The binder covers a surface of an HxlR family DNA-binding transcriptional regulator from Bacteroidota. This surface spans a helical region rich in basic residues, a pair of strands and the loop that joins them. All structures and binding effects described here are inferred by computation, not measured.

Target sequence: MDLVEPISHQACTGMLTAVGDSLYVIGGKWKLRVIVALRGGNKRFNEIQRTLDGISARVLSSELKELEMNGFVKRIVHTQSPVVVEYQITDYAGTLNEVLQALAEWGTQHRDKIRRER

Starting 92-residue minibinder: SKEEELMLRILDLLLDAEEEEFPYIFSKEDKYDEADPEKRIEILKELMKFQLEVLVRNAKKKGKSDEEIEEMVEVLTKFFEKQIEKLKKKLQ

Co-folded model of the target and the binder:
Amino acid sequence: MDLVEPISHQACTGMLTAVGDSLYVIGGKWKLRVIVALRGGNKRFNEIQRTLDGISARVLSSELKELEMNGFVKRIVHTQSPVVVEYQITDYAGTLNEVLQALAEWGTQHRDKIRRER
Amino acid sequence: SKEEELMLRILDLLLDAEEEEFPYIFSKEDKYDEADPEKRIEILKELMKFQLEVLVRNAKKKGKSDEEIEEMVEVLTKFFEKQIEKLKKKLQ
Repeated sequence: MDLVEPISHQACTGMLTAVGDSLYVIGGKWKLRVIVALRGGNKRFNEIQRTLDGISARVLSSELKELEMNGFVKRIVHTQSPVVVEYQITDYAGTLNEVLQALAEWGTQHRDKIRRER
Repeated sequence: SKEEELMLRILDLLLDAEEEEFPYIFSKEDKYDEADPEKRIEILKELMKFQLEVLVRNAKKKGKSDEEIEEMVEVLTKFFEKQIEKLKKKLQ
């Protein structure tokens, strides 16, 4: 359903399921922002944390583990510094590009709406 | 490799550290990058001591066997000692 008309009960139920499956995997405040941070290149843990400003280390650790488990991020081990690992997005993370674009566009439009109404 | 696999498991245990501990586990990056070899050796010794302490504590909390803990301690110690040795050679 590409139109803004009432949708059937069956189509609405299907959309609820699909959205739920998506949020189960990529939902929350931080997961997609971690992916965006890594689109600029491989990063060490502290670099990701600084890029996301305001995320705690414990939360970032948990988000990175989940992203790795779901196939969006991988760890690369180095032996040349006190940082033992970098994080890299996988090719599978590319399947989220249109999702990220849509979220960024909608978020910008929503922020602009709020500012005009003040 | 098995060593790389163990390093990833060690990292998982270090990342389960208490939030107040994270500044001491990874926070010396900026100081390390700017330091000369003598200061880098000092930093690595401090990090090794702290990371081994966190590793052992968290491994015990997770119910790892004594044998698993000893193996992980050896791998992490070797990793730090290797880096320190490289820096010592640069001082000669």

## Mutant 1: Y32W

Y32W enlarges an aromatic residue in binder helix 2. The starting design cannot be placed reliably on the target, so its contacts are unknown. The model says the change weakens the interface. The mutant's placement is also uncertain, leaving the loss unexplained.

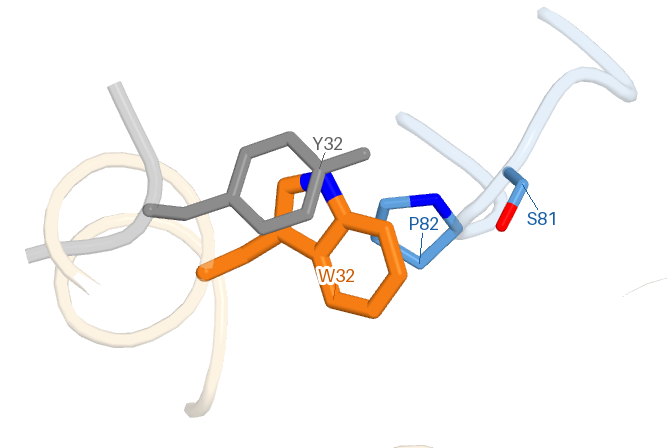
Y32W near target S81 and P82, with the old side chain gray, the new one orange and target residues blue. Here and below, any dashes link polar atoms that lie close in one sampled model; the discussion ignores those that don't recur across predictions.

## Mutant 2: E19P/F22L

E19P/F22L alters two helix 2 residues whose partners are likewise unknown. With it in place, the target is predicted to be engaged less well than by the starting design. No dependable pose emerges, although proline may disturb the helix.

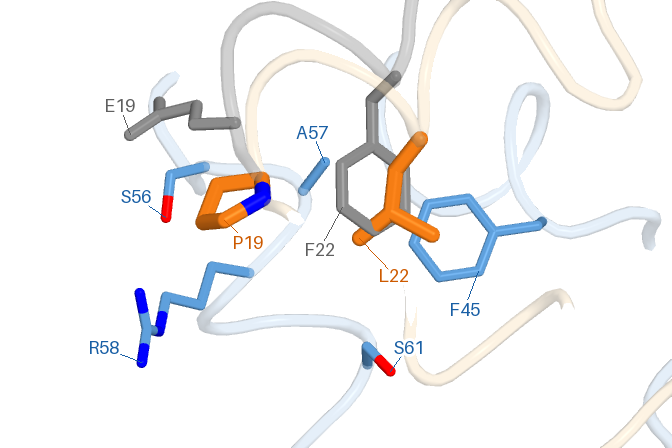
E19P/F22L with target F45, S56, A57, R58 and S61.

## Mutant 3: L11H/E29L

L11H/E29L puts a polar ring in helix 1 and a hydrophobic side chain in helix 2, at positions with no assignable contacts. Our model estimates a large boost in binding, and this mutant becomes the incumbent. Binder H11 hydrogen-bonds to target R75 and rests against target V85 and Y87, while binder L29 meets P82 and V83 in the target loop. Either change could help settle the pose, but their effects are not separated.

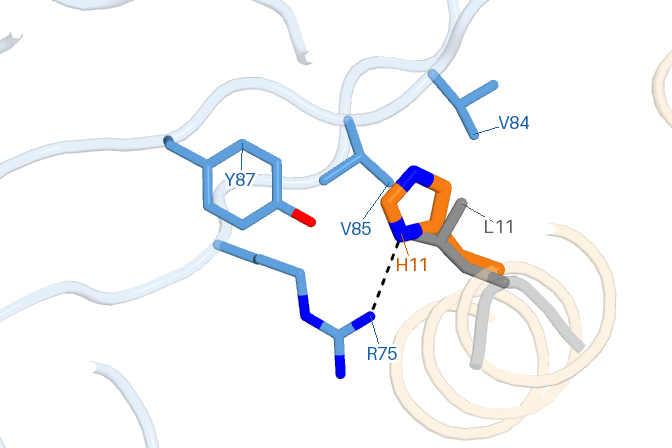
L11H with target R75, V84, V85 and Y87.

## Mutant 4: F22I

F22I replaces a helix 2 ring that lies against target F45 and A57. The predicted verdict is an impaired binder. Isoleucine reaches the same residues, but polar contacts rearrange, and binder E19 loses its hydrogen bond to the target R58 backbone. A flat ring probably fits this patch better than a branched chain.

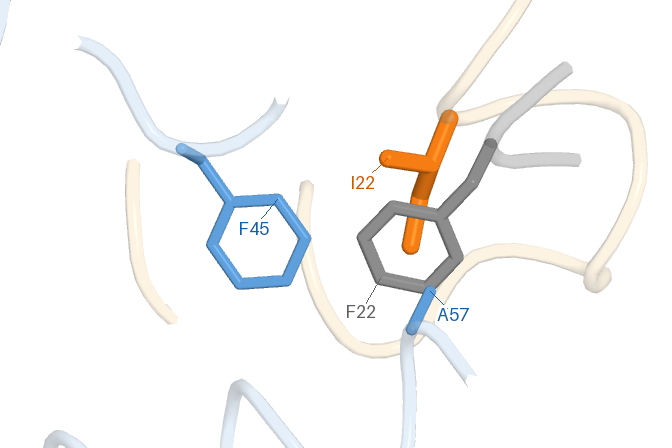
F22I with target F45 and A57.

## Mutant 5: Q83F

Q83F replaces a helix 4 glutamine that touches target Q80 and hydrogen-bonds to the target T79 backbone. The swap is expected to leave binding about the same, and the incumbent stays. Phenylalanine lies along target Q80, S81 and P82, and this packing may offset the lost bond.

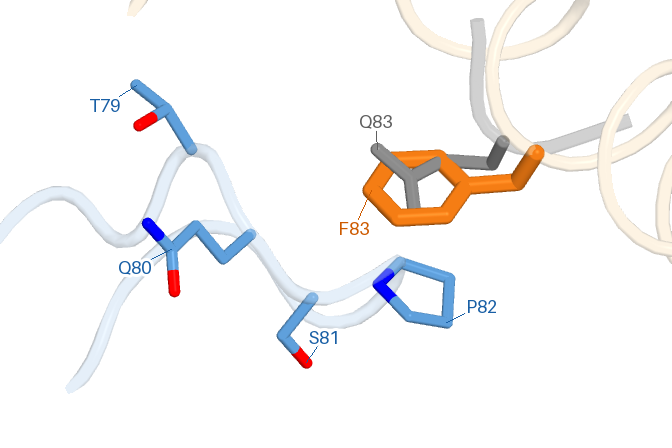
Q83F with target T79, Q80, S81 and P82.

## Mutant 6: L8W/E18D

L8W/E18D changes a helix 1 leucine lying on target R75 and V77, and a loop glutamate salt-bridged to target R58. The model says the pair greatly weakens the interface. Binder D18 makes no stable contact. Binder W8 keeps its packing partners but loses a backbone hydrogen bond to target R75, and neighbouring helix 1 contacts disappear. Tryptophan may be too bulky, aspartate too short, or both.

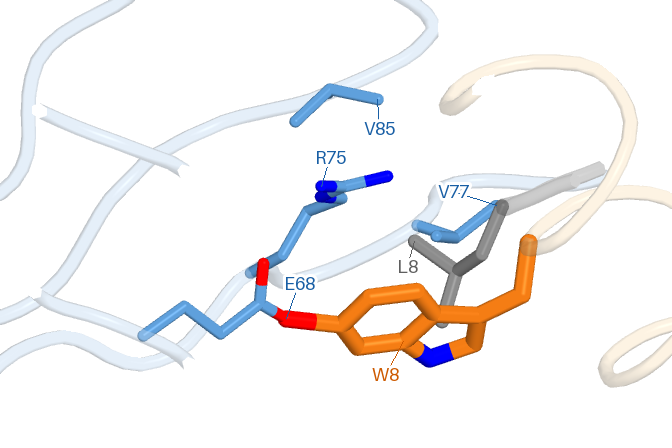
L8W with target E68, R75, V77 and V85.

## Mutant 7: E18M/F79Q

E18M/F79Q removes the charge paired with target R58 and a helix 4 ring nestled against target T79, S81, P82 and V84. With both changes in place, modelled engagement is poorer than the incumbent's. Binder M18 has no lasting partner, and binder Q79 touches only target V83. Losing either the salt bridge or the loop packing could account for this.

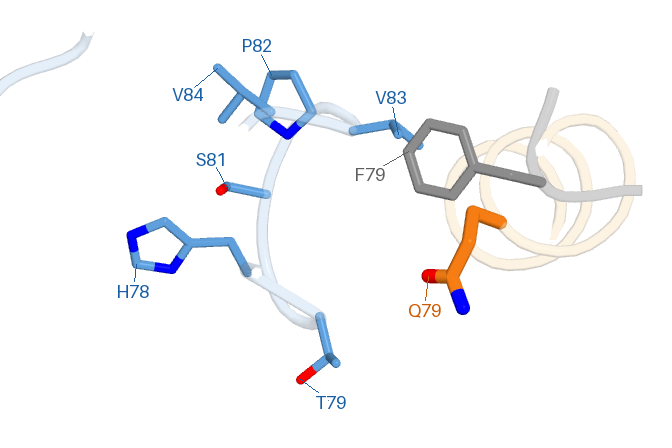
F79Q with target H78, T79 and S81 through V84.

## Mutant 8: M7V/F22A

M7V/F22A shortens a helix 1 residue touching target V84 and removes the ring on target F45 and A57. Our model estimates diminished binding. Binder V7 meets target V77 instead, binder A22 loses steady contact, and binder E19 gives up its bonds to the target backbone. This fits a preference for the ring, although M7V may contribute.

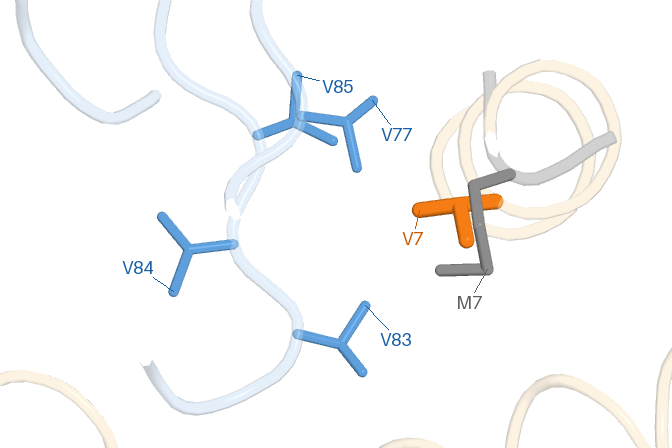
M7V with target V77, V83, V84 and V85.

## Mutant 9: F79K

F79K puts a charge in place of the ring against target T79, S81, P82 and V84. The computed verdict is a poorer binder. Lysine finds no stable partner and the pose shifts, suggesting that hydrophobic packing here helps hold the binder in position.

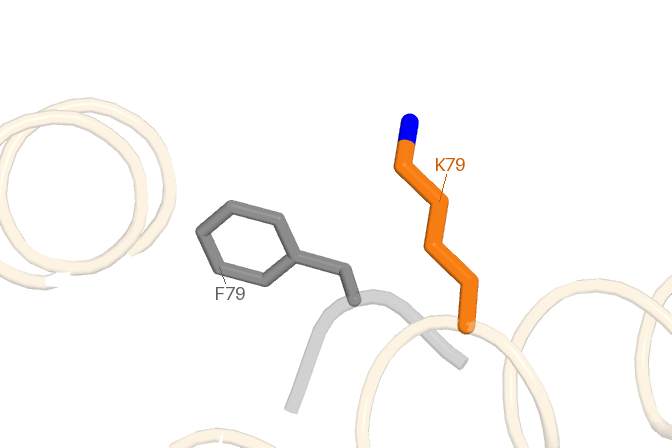
F79K, with the old binder laid onto the new pose.

## Mutant 10: L15M

L15M replaces a helix 1 leucine that contacts target F45. Swapping it in is predicted to give a stronger binder, and the change is carried forward. Methionine keeps that contact, and its backbone hydrogen-bonds to target S61. Elsewhere, binder Q83 now bonds to the target S81 backbone. The flexible, unbranched side chain may let the binder seat better.

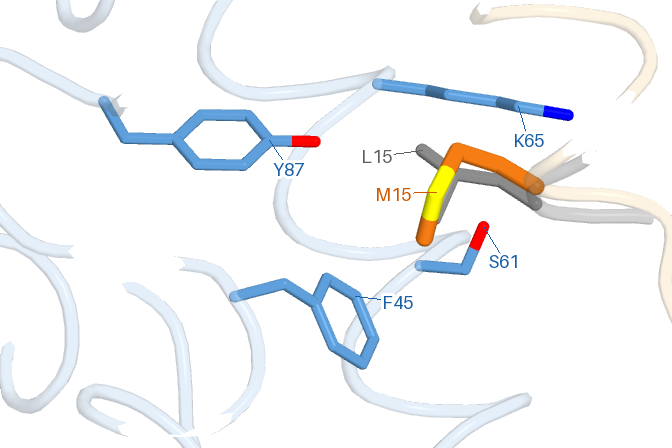
L15M with target F45, S61, K65 and Y87.

## Mutant 11: F26D/F80M

F26D/F80M replaces a helix 2 ring on target F45 and N46, and a helix 4 ring that grazes target P82. The model says the interface becomes much weaker. The binder can no longer be placed with confidence. A charge facing target F45 is a plausible cause, though F80M could also disturb the binder's own packing.

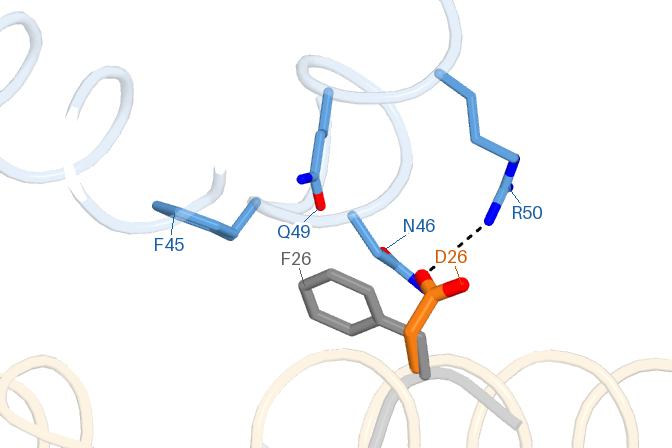
F26D with target F45, N46, Q49 and R50.

## Mutant 12: D66E/V75A

D66E/V75A alters two helix 4 residues without persistent target contacts. With the pair in place, the target is predicted to be engaged better than by the incumbent, and both changes are kept. Neither new residue holds a target contact, so the interface does not explain the gain. Both favor helices more than their predecessors, which might steady the fold.

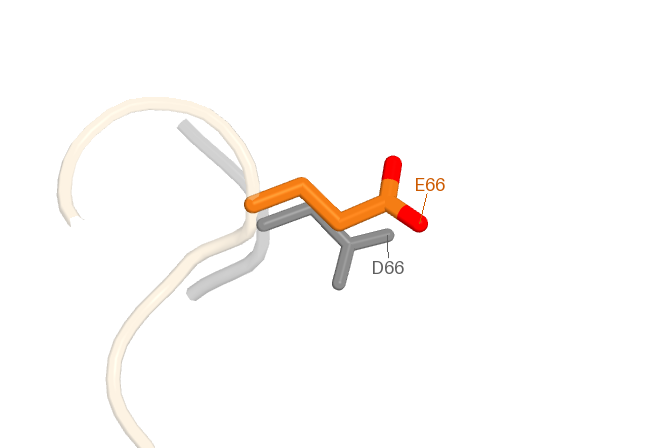
D66E, with no target residue near enough to draw.

## Mutant 13: F26G/Q83F

F26G/Q83F removes the ring on target F45 and N46, and the glutamine bonded to the target S81 backbone. Our model estimates reduced binding. Binder G26 only brushes target N46, while binder F83 lies along the target loop without the bond. Lost packing, a looser helix and lost polar contacts may all contribute.

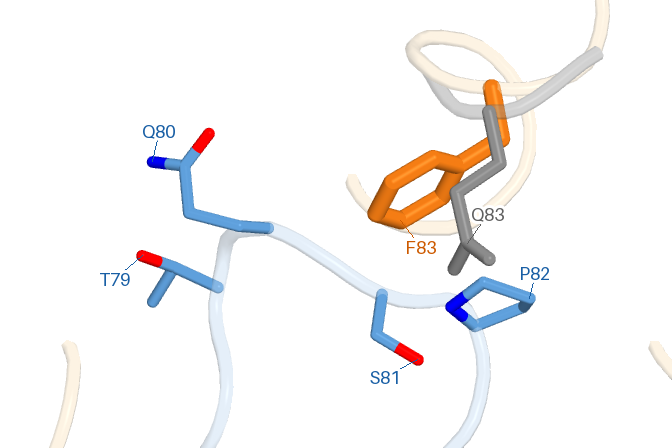
Q83F beside target T79 through P82.

## Mutant 14: Q51Y

Q51Y enlarges a helix 3 residue with no regular target partner. The modelled verdict is an impaired binder. Tyrosine gains no steady contact, while binder M7, F79 and K86 lose contacts with target V84, V83 and Q80, respectively. The effect is probably indirect.

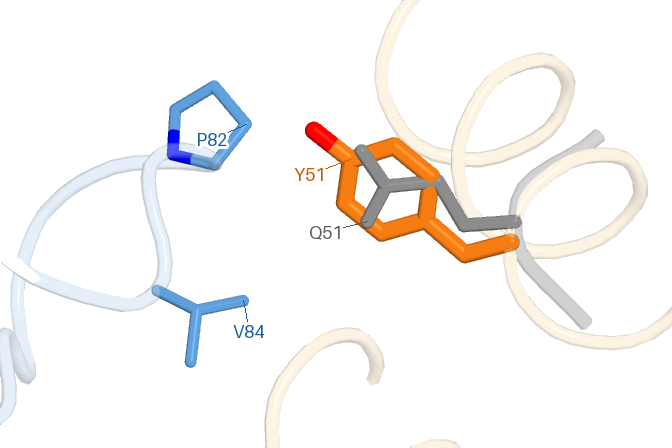
Q51Y with target P82 and V84.

## Mutant 15: F79Y/Q83F

F79Y/Q83F adds a hydroxyl to the ring on target T79, P82, V83 and V84, and replaces the glutamine bonded to target S81. The swap is expected to leave a weaker binder. Binder Y79 hydrogen-bonds to the backbone of target H78, S81 and V84, and binder F83 covers the loop, yet binder M7 and K86 lose contacts. The new bonds may not repay these losses and the cost of stripping water from polar groups.

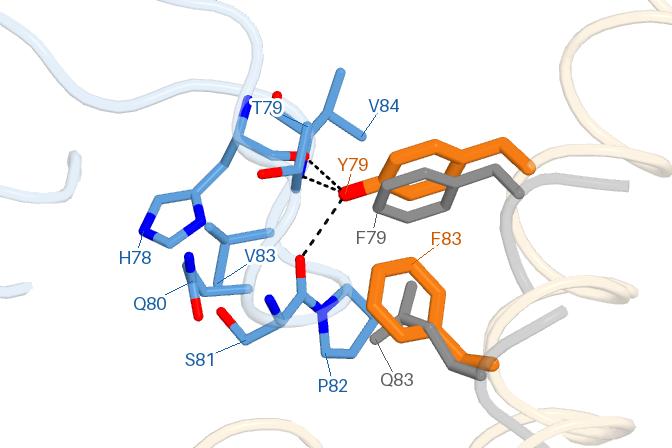
F79Y/Q83F with target H78 through V84.

## Mutant 16: Q83F

Q83F is now made alone in the current incumbent, where the glutamine touches target S81 and bonds to its backbone. The model says it weakens the interface. Phenylalanine again meets target Q80, S81 and P82, but binder M7, H11 and L29 lose some packing. Because the change is roughly neutral in mutant 5, the glutamine's value seems to depend on how the binder sits.

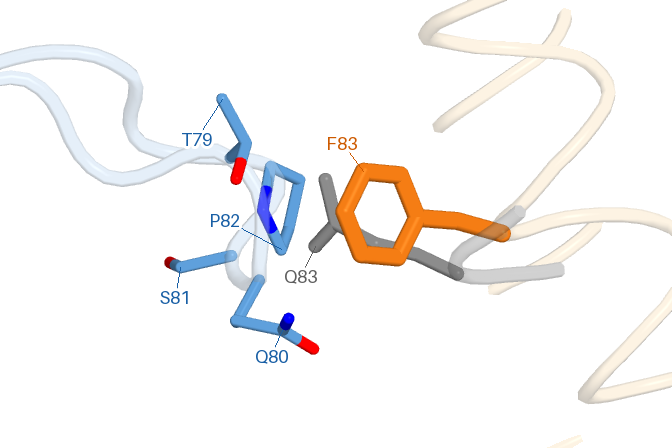
Q83F alongside target T79, Q80, S81 and P82.

## Mutant 17: E4R/Y32G

E4R/Y32G reverses the charge of a helix 1 residue on target V77 and removes a helix 2 ring on target P82. With both in place, predicted engagement is far worse than the incumbent's. Binder R4 scarcely reaches target V77, binder G32 has no stable contact, and binder M7 and H11 lose packing. Arginine may suit this basic surface poorly, and glycine may loosen helix 2, but neither is tested alone.

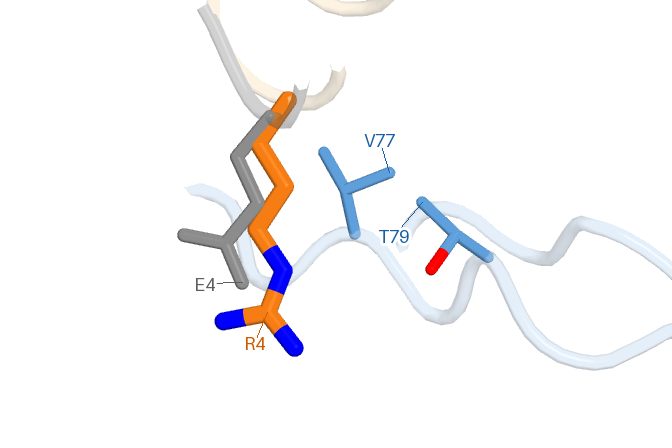
E4R with target V77 and T79.

## The resulting design

The best design carries L11H/L15M/E29L/D66E/V75A. It has a confidently modelled interface and is predicted to bind far better than the start.

Final sequence: SKEEELMLRIHDLLMDAEEEEFPYIFSKLDKYDEADPEKRIEILKELMKFQLEVLVRNAKKKGKSEEEIEEMVEALTKFFEKQIEKLKKKLQ

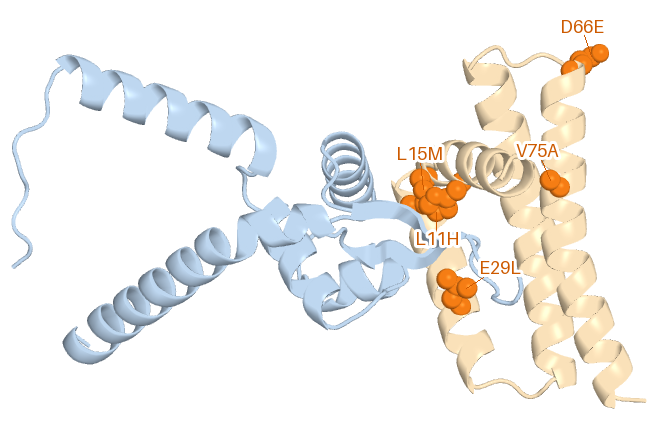
The final complex, with the target pale blue, the binder pale orange and side chains that differ from the start as orange spheres.

## What the target wants

The predictions favor hydrophobic cover of two patches. Around target F45, they favor phenylalanines at binder positions 22 and 26 and methionine at 15. Around target P82, they favor binder F79, supported by L29, Y32 and L44. Along the target strands, binder E4, M7 and L8 pack against target V77, and binder H11 combines packing with a hydrogen bond to target R75.

Polar contacts complete the modelled interface. Binder D12, D16, D30 and D33 pair with target R75, K65, R50 and R44, respectively, although these acids are never varied. Binder E19 and Q83 hydrogen-bond to the target backbone, and binder K86 to target Q80.

On the binder, the predictions argue against isoleucine at 22, lysine at 79, tyrosine at 51 and, in the final design, phenylalanine at 83. Paired changes suggest, less firmly, avoiding extra bulk at 8, arginine at 4, and the loss of glutamate at 18 or of the rings at 26 and 32.